The binder covered a mixed surface on its target, a polymerase nucleotidyl transferase domain-containing protein: a cluster of acidic side chains, a nonpolar patch, and a mostly nonpolar loop flanked by helices. All structures and outcomes here were computed, with each sequence change judged from a predicted complex and nothing measured.

Target sequence: MTKPRKTLERDIQRMVSRIVRRFRPERVILFGSHARGEGGPDSDVDLLVVMPVSGTKREKQLEVRRVLRGIRVPVDIIVTTPEDFEWRREVVGTIEYPAVKEGRLMYARA

Starting minibinder, 69 residues: MVREIVAHMHDPTRESFPRHRRLVRELIRQVGAREAARQLKRQARRDHPSFARHLGVAIDRFVALLAAQ

Backbone model:
């Protein structure tokens, strides 16, 4: 299945907008194959969401997925706290490092 | 050793990271970089299937960095 670039980018922007409206995160970063321009039609859209978490990260990731219902693009959500993001983004061997190095910043709070 | 490395990479702490670097270096010394990456990625798929793809990218980069030192 082939998806036009404009349609995919529109869906990604919709995802980011919903996340921002509901959660007011510090950042949203698109990473993975789509950020590198290597994504195929079945590749997941990978989003790193930087925000405080008062329960488990897994529970928060499920909450984020729920606001994206109805957008028919495969998505993976990884939530990281601002504290973890700050040091991990600089450390090879973390998930956050390649996300920052190769990703696209989609949203940042001023 | 491999399970411990993967558990740390899934949720690292600042304080424990130097120890994990040493463990990955030791694994590379024992089996070589290519095999070390394979073992770590296989363990990641077993232990953290929903994160395995992202852990795989991190593993490949970390092993490549340490092997080049």
């Amino acid at each position: 299945m082939t998806k036009p670039r404009k349609t995919l980018e529109r869906d990604i922007q919709r995802m980011v907008s919903r996340i921002v409206r509901r959660f007011r995160p510090e950042r949203v970063i698109l990473f993975g194959s789509h950020a590198r321009g290597e994504g195929g039609p079945d590749s997941d859209v990978d989003l790193l969401v930087v925000m405080p978490v008062s329960g488990t990260k897994r529970e928060k990731q499920l909450e984020v997925r729920r606001v994206l219902r109805g957008i028919r693009v495969p998505v993976d959500i990884i939530v990281t706290t601002p504290e973890d993001f700050e040091w991990r983004r600089e450390v090879v061997g973390t998930i956050e490092y390649p996300a920052v190095k190769e990703g696209r910043l989609m949203y940042a709070r001023a | 050793m491999v399970r411990e490395i993967v558990a740390h990479m899934h949720d690292p702490t600042r304080e424990s990271f130097p120890r994990h670097r040493r463990l990955v270096r030791e694994l590379i010394r024992q089996v070589g970089a290519r095999e070390a990456a394979r073992q770590l990625k296989r363990q990641a798929r077993r232990d953290h299937p929903s994160f395995a793809r992202h852990l795989g990218v991190a593993i490949d980069r970390f092993v490549a960095l340490l092997a080049a030192q």

The binder's fourth helix met the target's acidic D44, D46 and D76, its nonpolar F31, I78 and I95, and further along its V92, G93, P98 and E102. The binder's first two helices and the loop between them lay against target W87, R88, V91 and G93. Each mutant below was built on, and compared with, the best design up to that point, called the template.

## Mutant 1: F51N

Replacing binder F51 with asparagine reduced predicted binding. In the fourth helix, the phenylalanine had rested on target I78, a strand residue that asparagine only grazed. A small polar side chain probably covered this nonpolar spot less well.

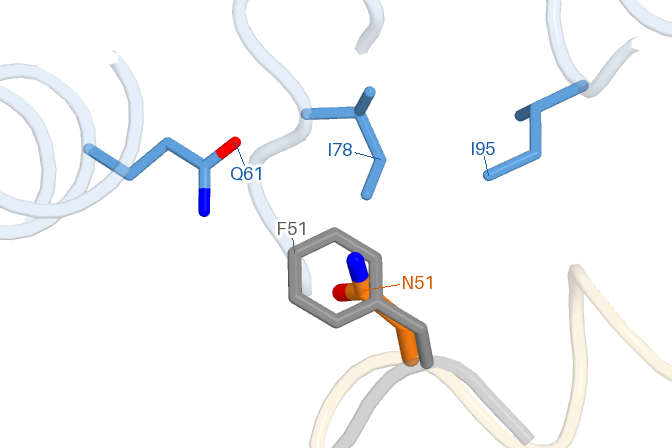
F51N beside target Q61, I78 and I95, with the old side chain in gray, the new one in orange and target residues in blue. These views use one predicted model apiece and draw its polar contacts as dashes; a bond that most other predictions lack is treated as absent in the text.

## Mutant 2: D11Y

With D11Y, predicted binding was greatly reduced. The aspartate, in the binder's loop, had formed a salt bridge with target R88 while lying near the like-charged target D84. The tyrosine mutant could not be placed reliably on the target, which may reflect the loss of that bridge, the added bulk, or both.

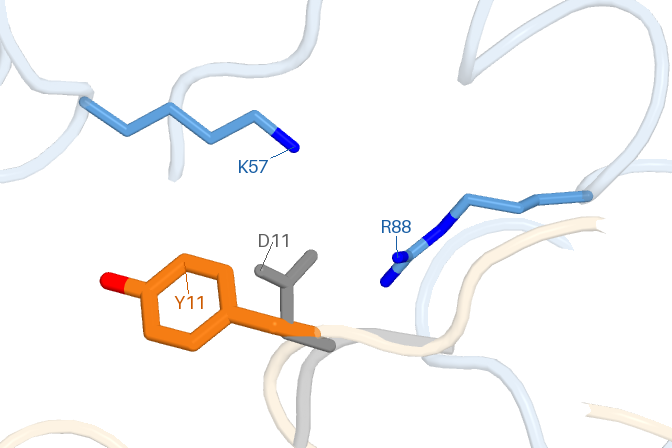
D11Y with target K57 and R88.

## Mutant 3: P12L

The replacement P12L sharply reduced predicted binding. This loop proline had nestled against target W87 and R88, with a backbone hydrogen bond to R88. Leucine left the binder's placement uncertain. Proline restricts the backbone, so it plausibly held the loop in a shape that suited this target helix.

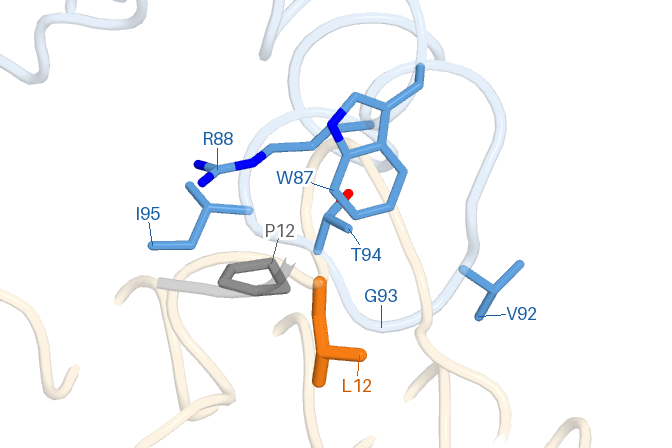
P12L, overlaid on the template's pose, with target W87, R88 and V92 through I95.

## Mutant 4: R14V and F62W

Together, R14V and F62W greatly reduced predicted binding. Binder R14, in the second helix, had leaned on target W87, and F62, in the fourth, on target V92 and G93. No dependable complex emerged. Tryptophan may have been too large for the target loop, but its effect could not be separated from that of valine.

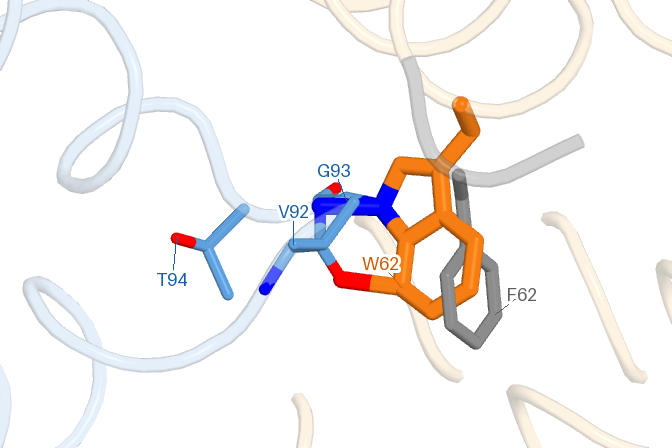
F62W against target V92, G93 and T94.

## Mutant 5: F62L

Predicted binding improved when binder F62 became leucine. Both side chains touched target V92 and G93, so the contacts alone did not explain the gain. A somewhat smaller, still nonpolar side chain may have fitted more comfortably against the loop. F62L was carried forward into the template.

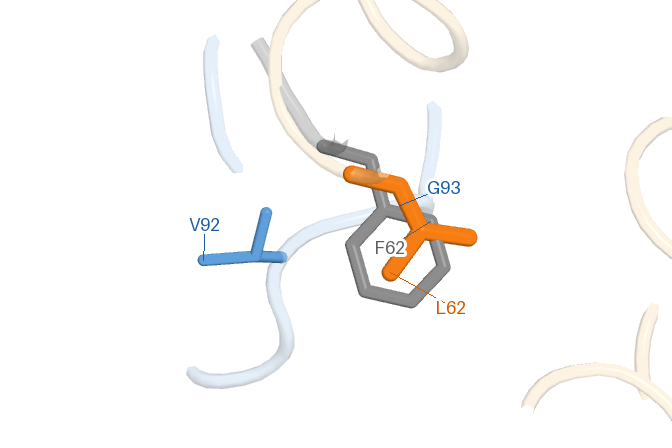
F62L next to target V92 and G93.

## Mutant 6: M9F and S50D

The pair M9F and S50D improved predicted binding. In the first helix, phenylalanine lay on target G93, as methionine had. In the fourth, serine had only brushed target D76, whereas aspartate formed a salt bridge with target R58. A bridge that the template had made between binder D11 and target K57 disappeared. Either the flat ring over glycine or the new charge pair could have helped, and both replacements entered the template.

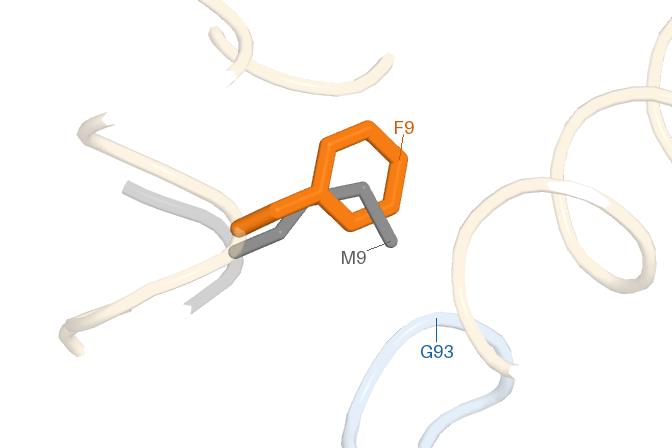
M9F beside target G93.

## Mutant 7: R53Y and A58E

Combining R53Y with A58E reduced predicted binding by a wide margin. Binder R53 had made salt bridges with target D44, D46 and D76, while binder A58, on the same helix, had sat against target G93 and T94. The mutant had no trustworthy docked position. Removing the positive charge from the acidic cluster and forcing glutamate into a tight space were both plausible causes.

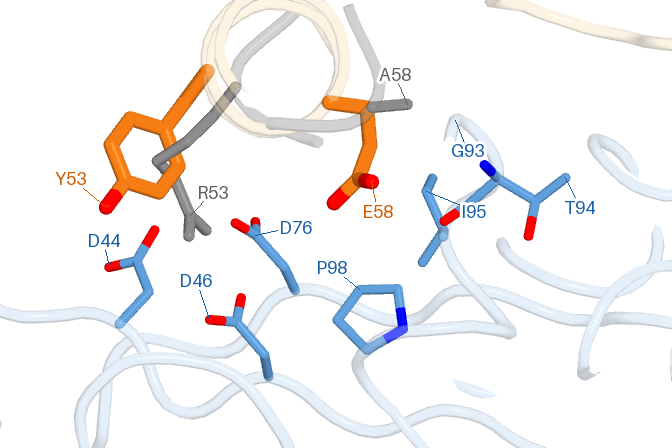
R53Y and A58E with target D44, D46, D76, G93 and T94.

## Mutant 8: F9L

Leucine in place of binder F9 reduced predicted binding. The ring had covered target G93, which leucine scarcely reached, and the return of the bridge between binder D11 and target K57 did not compensate. Glycine has no side chain to meet a partner halfway, so the longer reach of phenylalanine or methionine probably mattered.

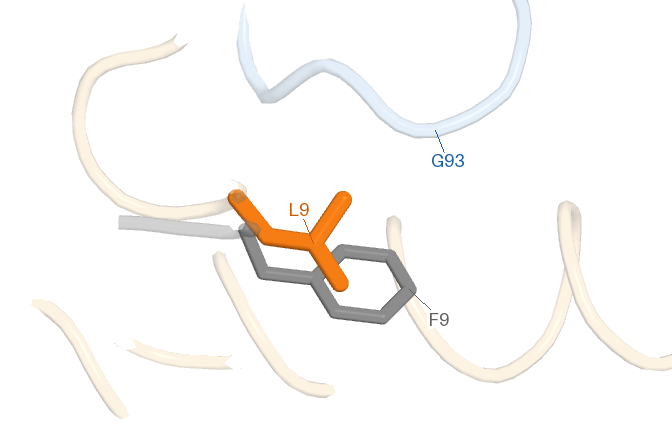
F9L near target G93.

## Mutant 9: R14P and F17R

Predicted binding was essentially unchanged by R14P and F17R, both in the second helix. Proline retained the contact with target W87. Arginine at position 17 kept target V91 but gave up W87 and G93. Elsewhere, binder P12 gained a contact with target T94, and binder L62 lost its contact with G93. Gains and losses may have offset each other, and the template stayed as it was.

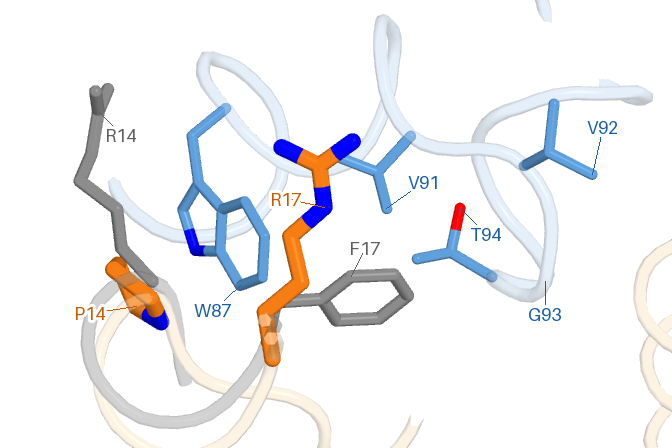
R14P and F17R with target W87 and V91 through T94.

## Mutant 10: A58L

A58L greatly reduced predicted binding. Leucine kept alanine's contacts with target G93 and T94 and added I95. However, binder F9 and F17 both came away from G93, and binder H54 lost its hydrogen bond to target D46. The larger side chain seemingly acted as a wedge, showing how a local gain in contact can cost more elsewhere.

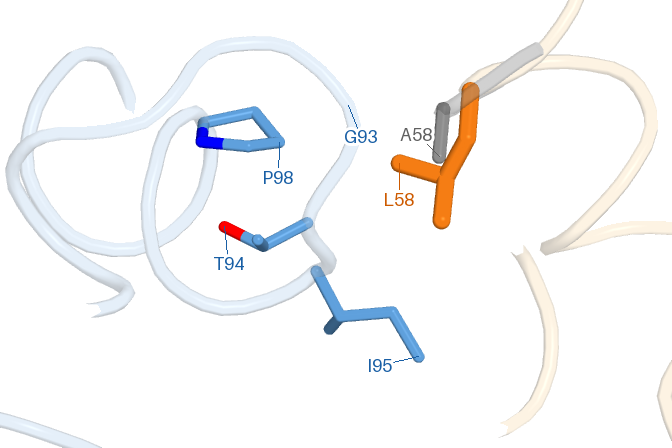
A58L among target G93, T94, I95 and P98.

## Mutant 11: L62V

Shortening binder L62 to valine left predicted binding much reduced. Valine reached target V92 but no longer G93. Binder F9 also lost G93, and F17 lost both W87 and G93, although binder R21 gained a hydrogen bond to the target's V92 backbone. These changes suggested that a side chain too short at this position let the binder settle differently on the loop.

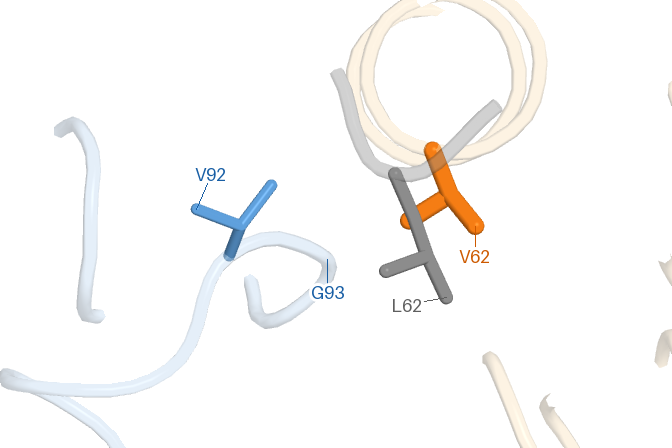
L62V beside target V92 and G93.

## Mutant 12: F17M and L65E

F17M and L65E left predicted binding about the same. Methionine held on to target W87 and V91 but not G93, and glutamate, late in the fourth helix, touched target V92 as leucine had. Its nonpolar stem may have supplied that contact while its charge faced solvent. Neither replacement was kept.

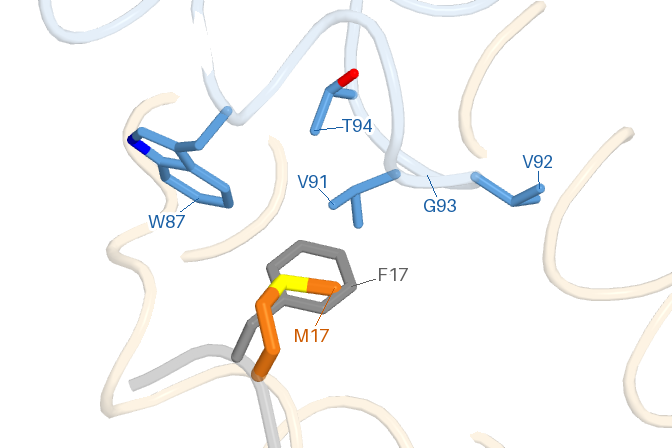
F17M with target W87 and V91 through T94.

## Mutant 13: R14F

Predicted binding was reduced by R14F. Phenylalanine lay against target W87 just as arginine had, so the contacts offered no clear reason. Placing an aromatic ring beside the tryptophan brought no advantage here.

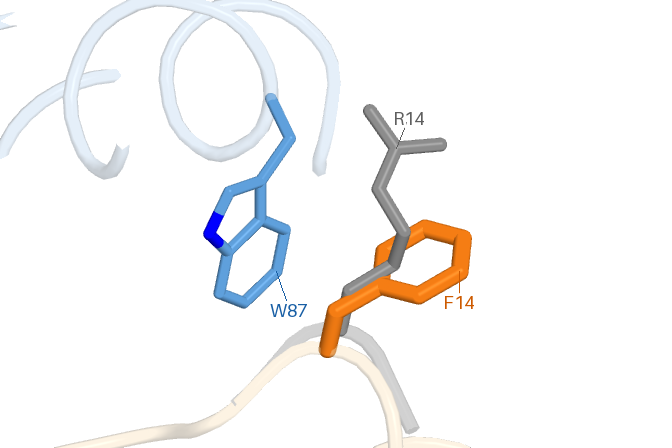
R14F next to target W87.

## Mutant 14: D50M

After D50M, predicted binding was effectively unchanged. The salt bridge with target R58 gave way to a glancing touch from methionine, so that bridge appeared dispensable. This hinted that M9F had mattered more in mutant 6, although it was never tested alone. The template retained D50.

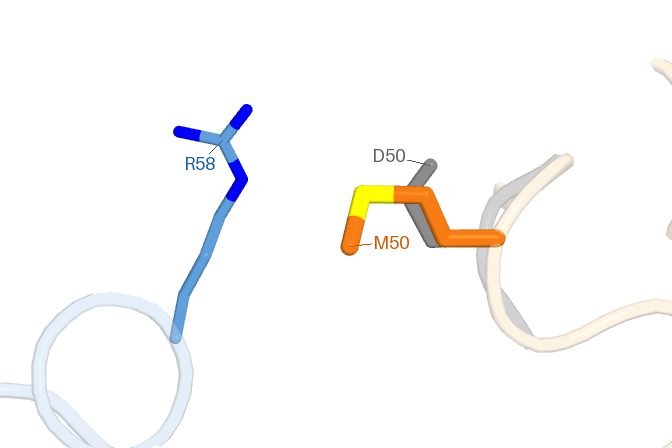
D50M beside target R58.

## Mutant 15: R61Q

Changing binder R61 to glutamine improved predicted binding. In the fourth helix, arginine had rested on target P98 and formed a salt bridge with target E102, while glutamine kept only the P98 contact. The contacts did not account for the gain, though exposed salt bridges often contribute little, and a shorter, neutral side chain may have been easier to accommodate. R61Q joined the template.

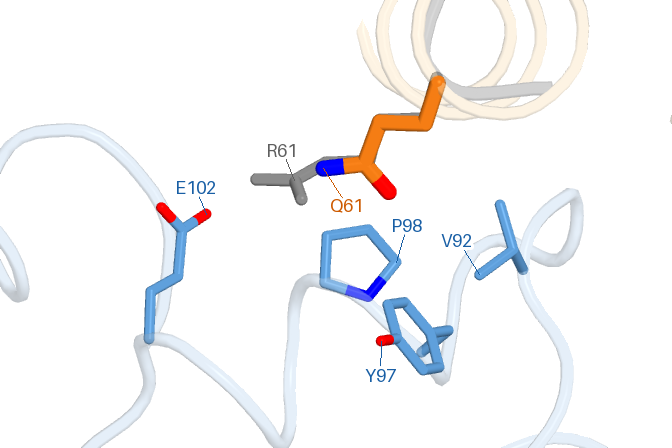
R61Q with target V92, Y97, P98 and E102.

## Mutant 16: L62P

L62P caused a large reduction in predicted binding. In this template, leucine had contacted target G93, and with proline the complex could not be modelled with confidence. Proline lacks the amide hydrogen needed for helical hydrogen bonding, so it probably distorted the fourth helix, which bore much of the interface.

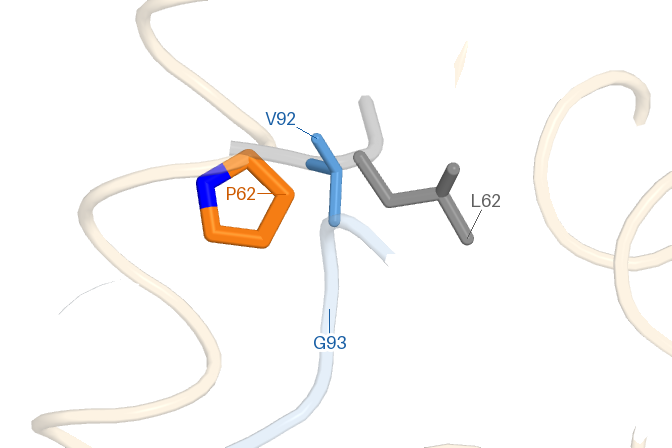
L62P near target V92 and G93.

## Mutant 17: P12E and R14M

With P12E and R14M, predicted binding was strongly reduced. Both new side chains touched target W87, and position 12 kept its backbone hydrogen bond to target R88 but no longer packed against that residue. Binder D11 lost its bridge to R88 and moved away from target D84, binder F17 left target G93, and binder R21 gained a hydrogen bond to the target's V92 backbone. A rearranged binder loop would agree with the P12L result, but R14M may have contributed.

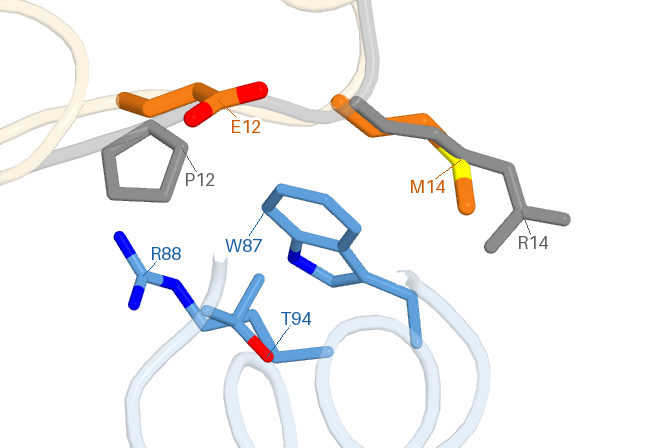
P12E and R14M with target W87, R88 and T94.

## Mutant 18: R21P and A58K

Introducing R21P and A58K greatly reduced predicted binding. Binder R21 had only skimmed target V91, whereas A58 had fitted against target G93 and T94. The mutant's position on the target was unresolved. Lysine probably crowded the loop, in line with the other enlargements of A58, but proline within the second helix could also have done harm.

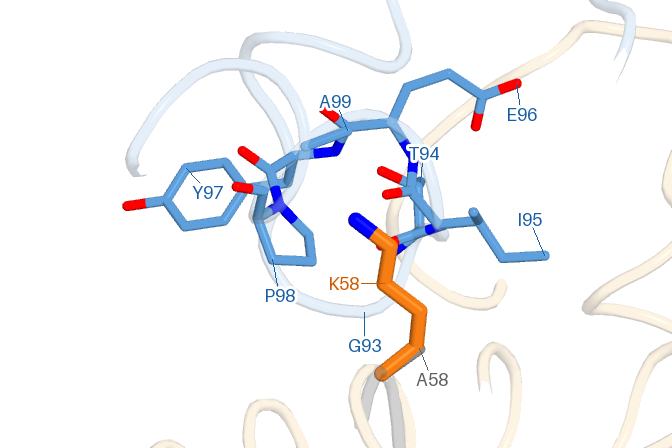
A58K, superimposed on the template's pose, with target G93 through A99.

## Mutant 19: T13W

Tryptophan in place of binder T13 reduced predicted binding. Both residues made only marginal contact with target W87 from the binder's loop. Binder D11 no longer lay near the like-charged target D84, which would ordinarily be welcome, so the contacts left this result unexplained.

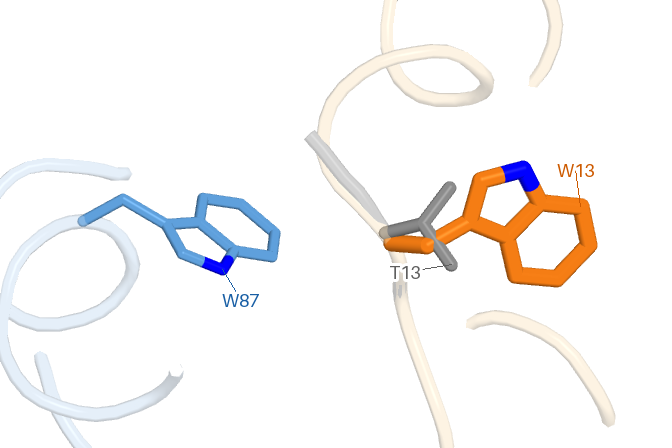
T13W beside target W87.

## The final design

The best design overall was mutant 15, which carried M9F, S50D, R61Q and F62L. Its predicted binding was greatly improved over the start, and its interface was modelled with confidence.

Final sequence: MVREIVAHFHDPTRESFPRHRRLVRELIRQVGAREAARQLKRQARRDHPDFARHLGVAIDQLVALLAAQ

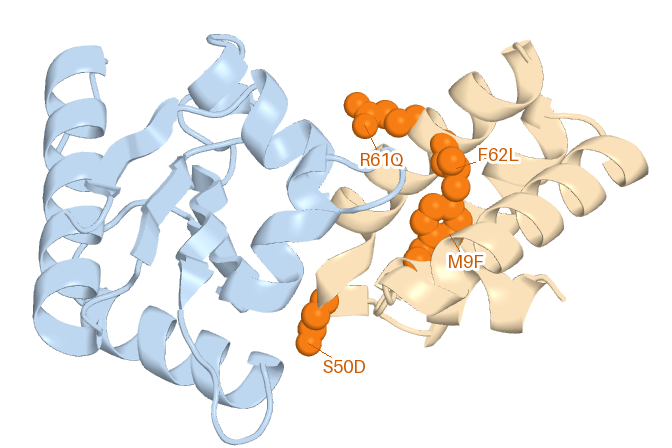
The whole final complex, with the target in pale blue, the binder in pale orange and side chains that differ from the start as orange spheres.

## What the predictions favored

The predictions favored a closely sized fit around the target's V92 to T94 loop: phenylalanine at binder position 9, alanine at 58 and leucine at 62. Every mutant that enlarged A58 fared far worse. At 62, leucine outdid phenylalanine, while valine appeared too short.

Against target W87 and R88, the preferred binder loop kept D11 and P12. Along the fourth helix, nonpolar F51 suited target I78, and glutamine at binder position 61 was preferred to arginine over target P98. The best design also kept the positive R53 at the target's acidic cluster, though it was never replaced alone, and H54, L55 and V57 on the nonpolar surface, which were never varied. Binder position 50 tolerated methionine, and positions 14, 17 and 65 tolerated certain paired replacements.

The predictions argued against proline within the fourth helix, a small polar residue at binder position 51, and the aromatic replacements tried at 11, 13 and 14. They also disfavored added bulk that won a local contact while drawing other binder residues away from target G93.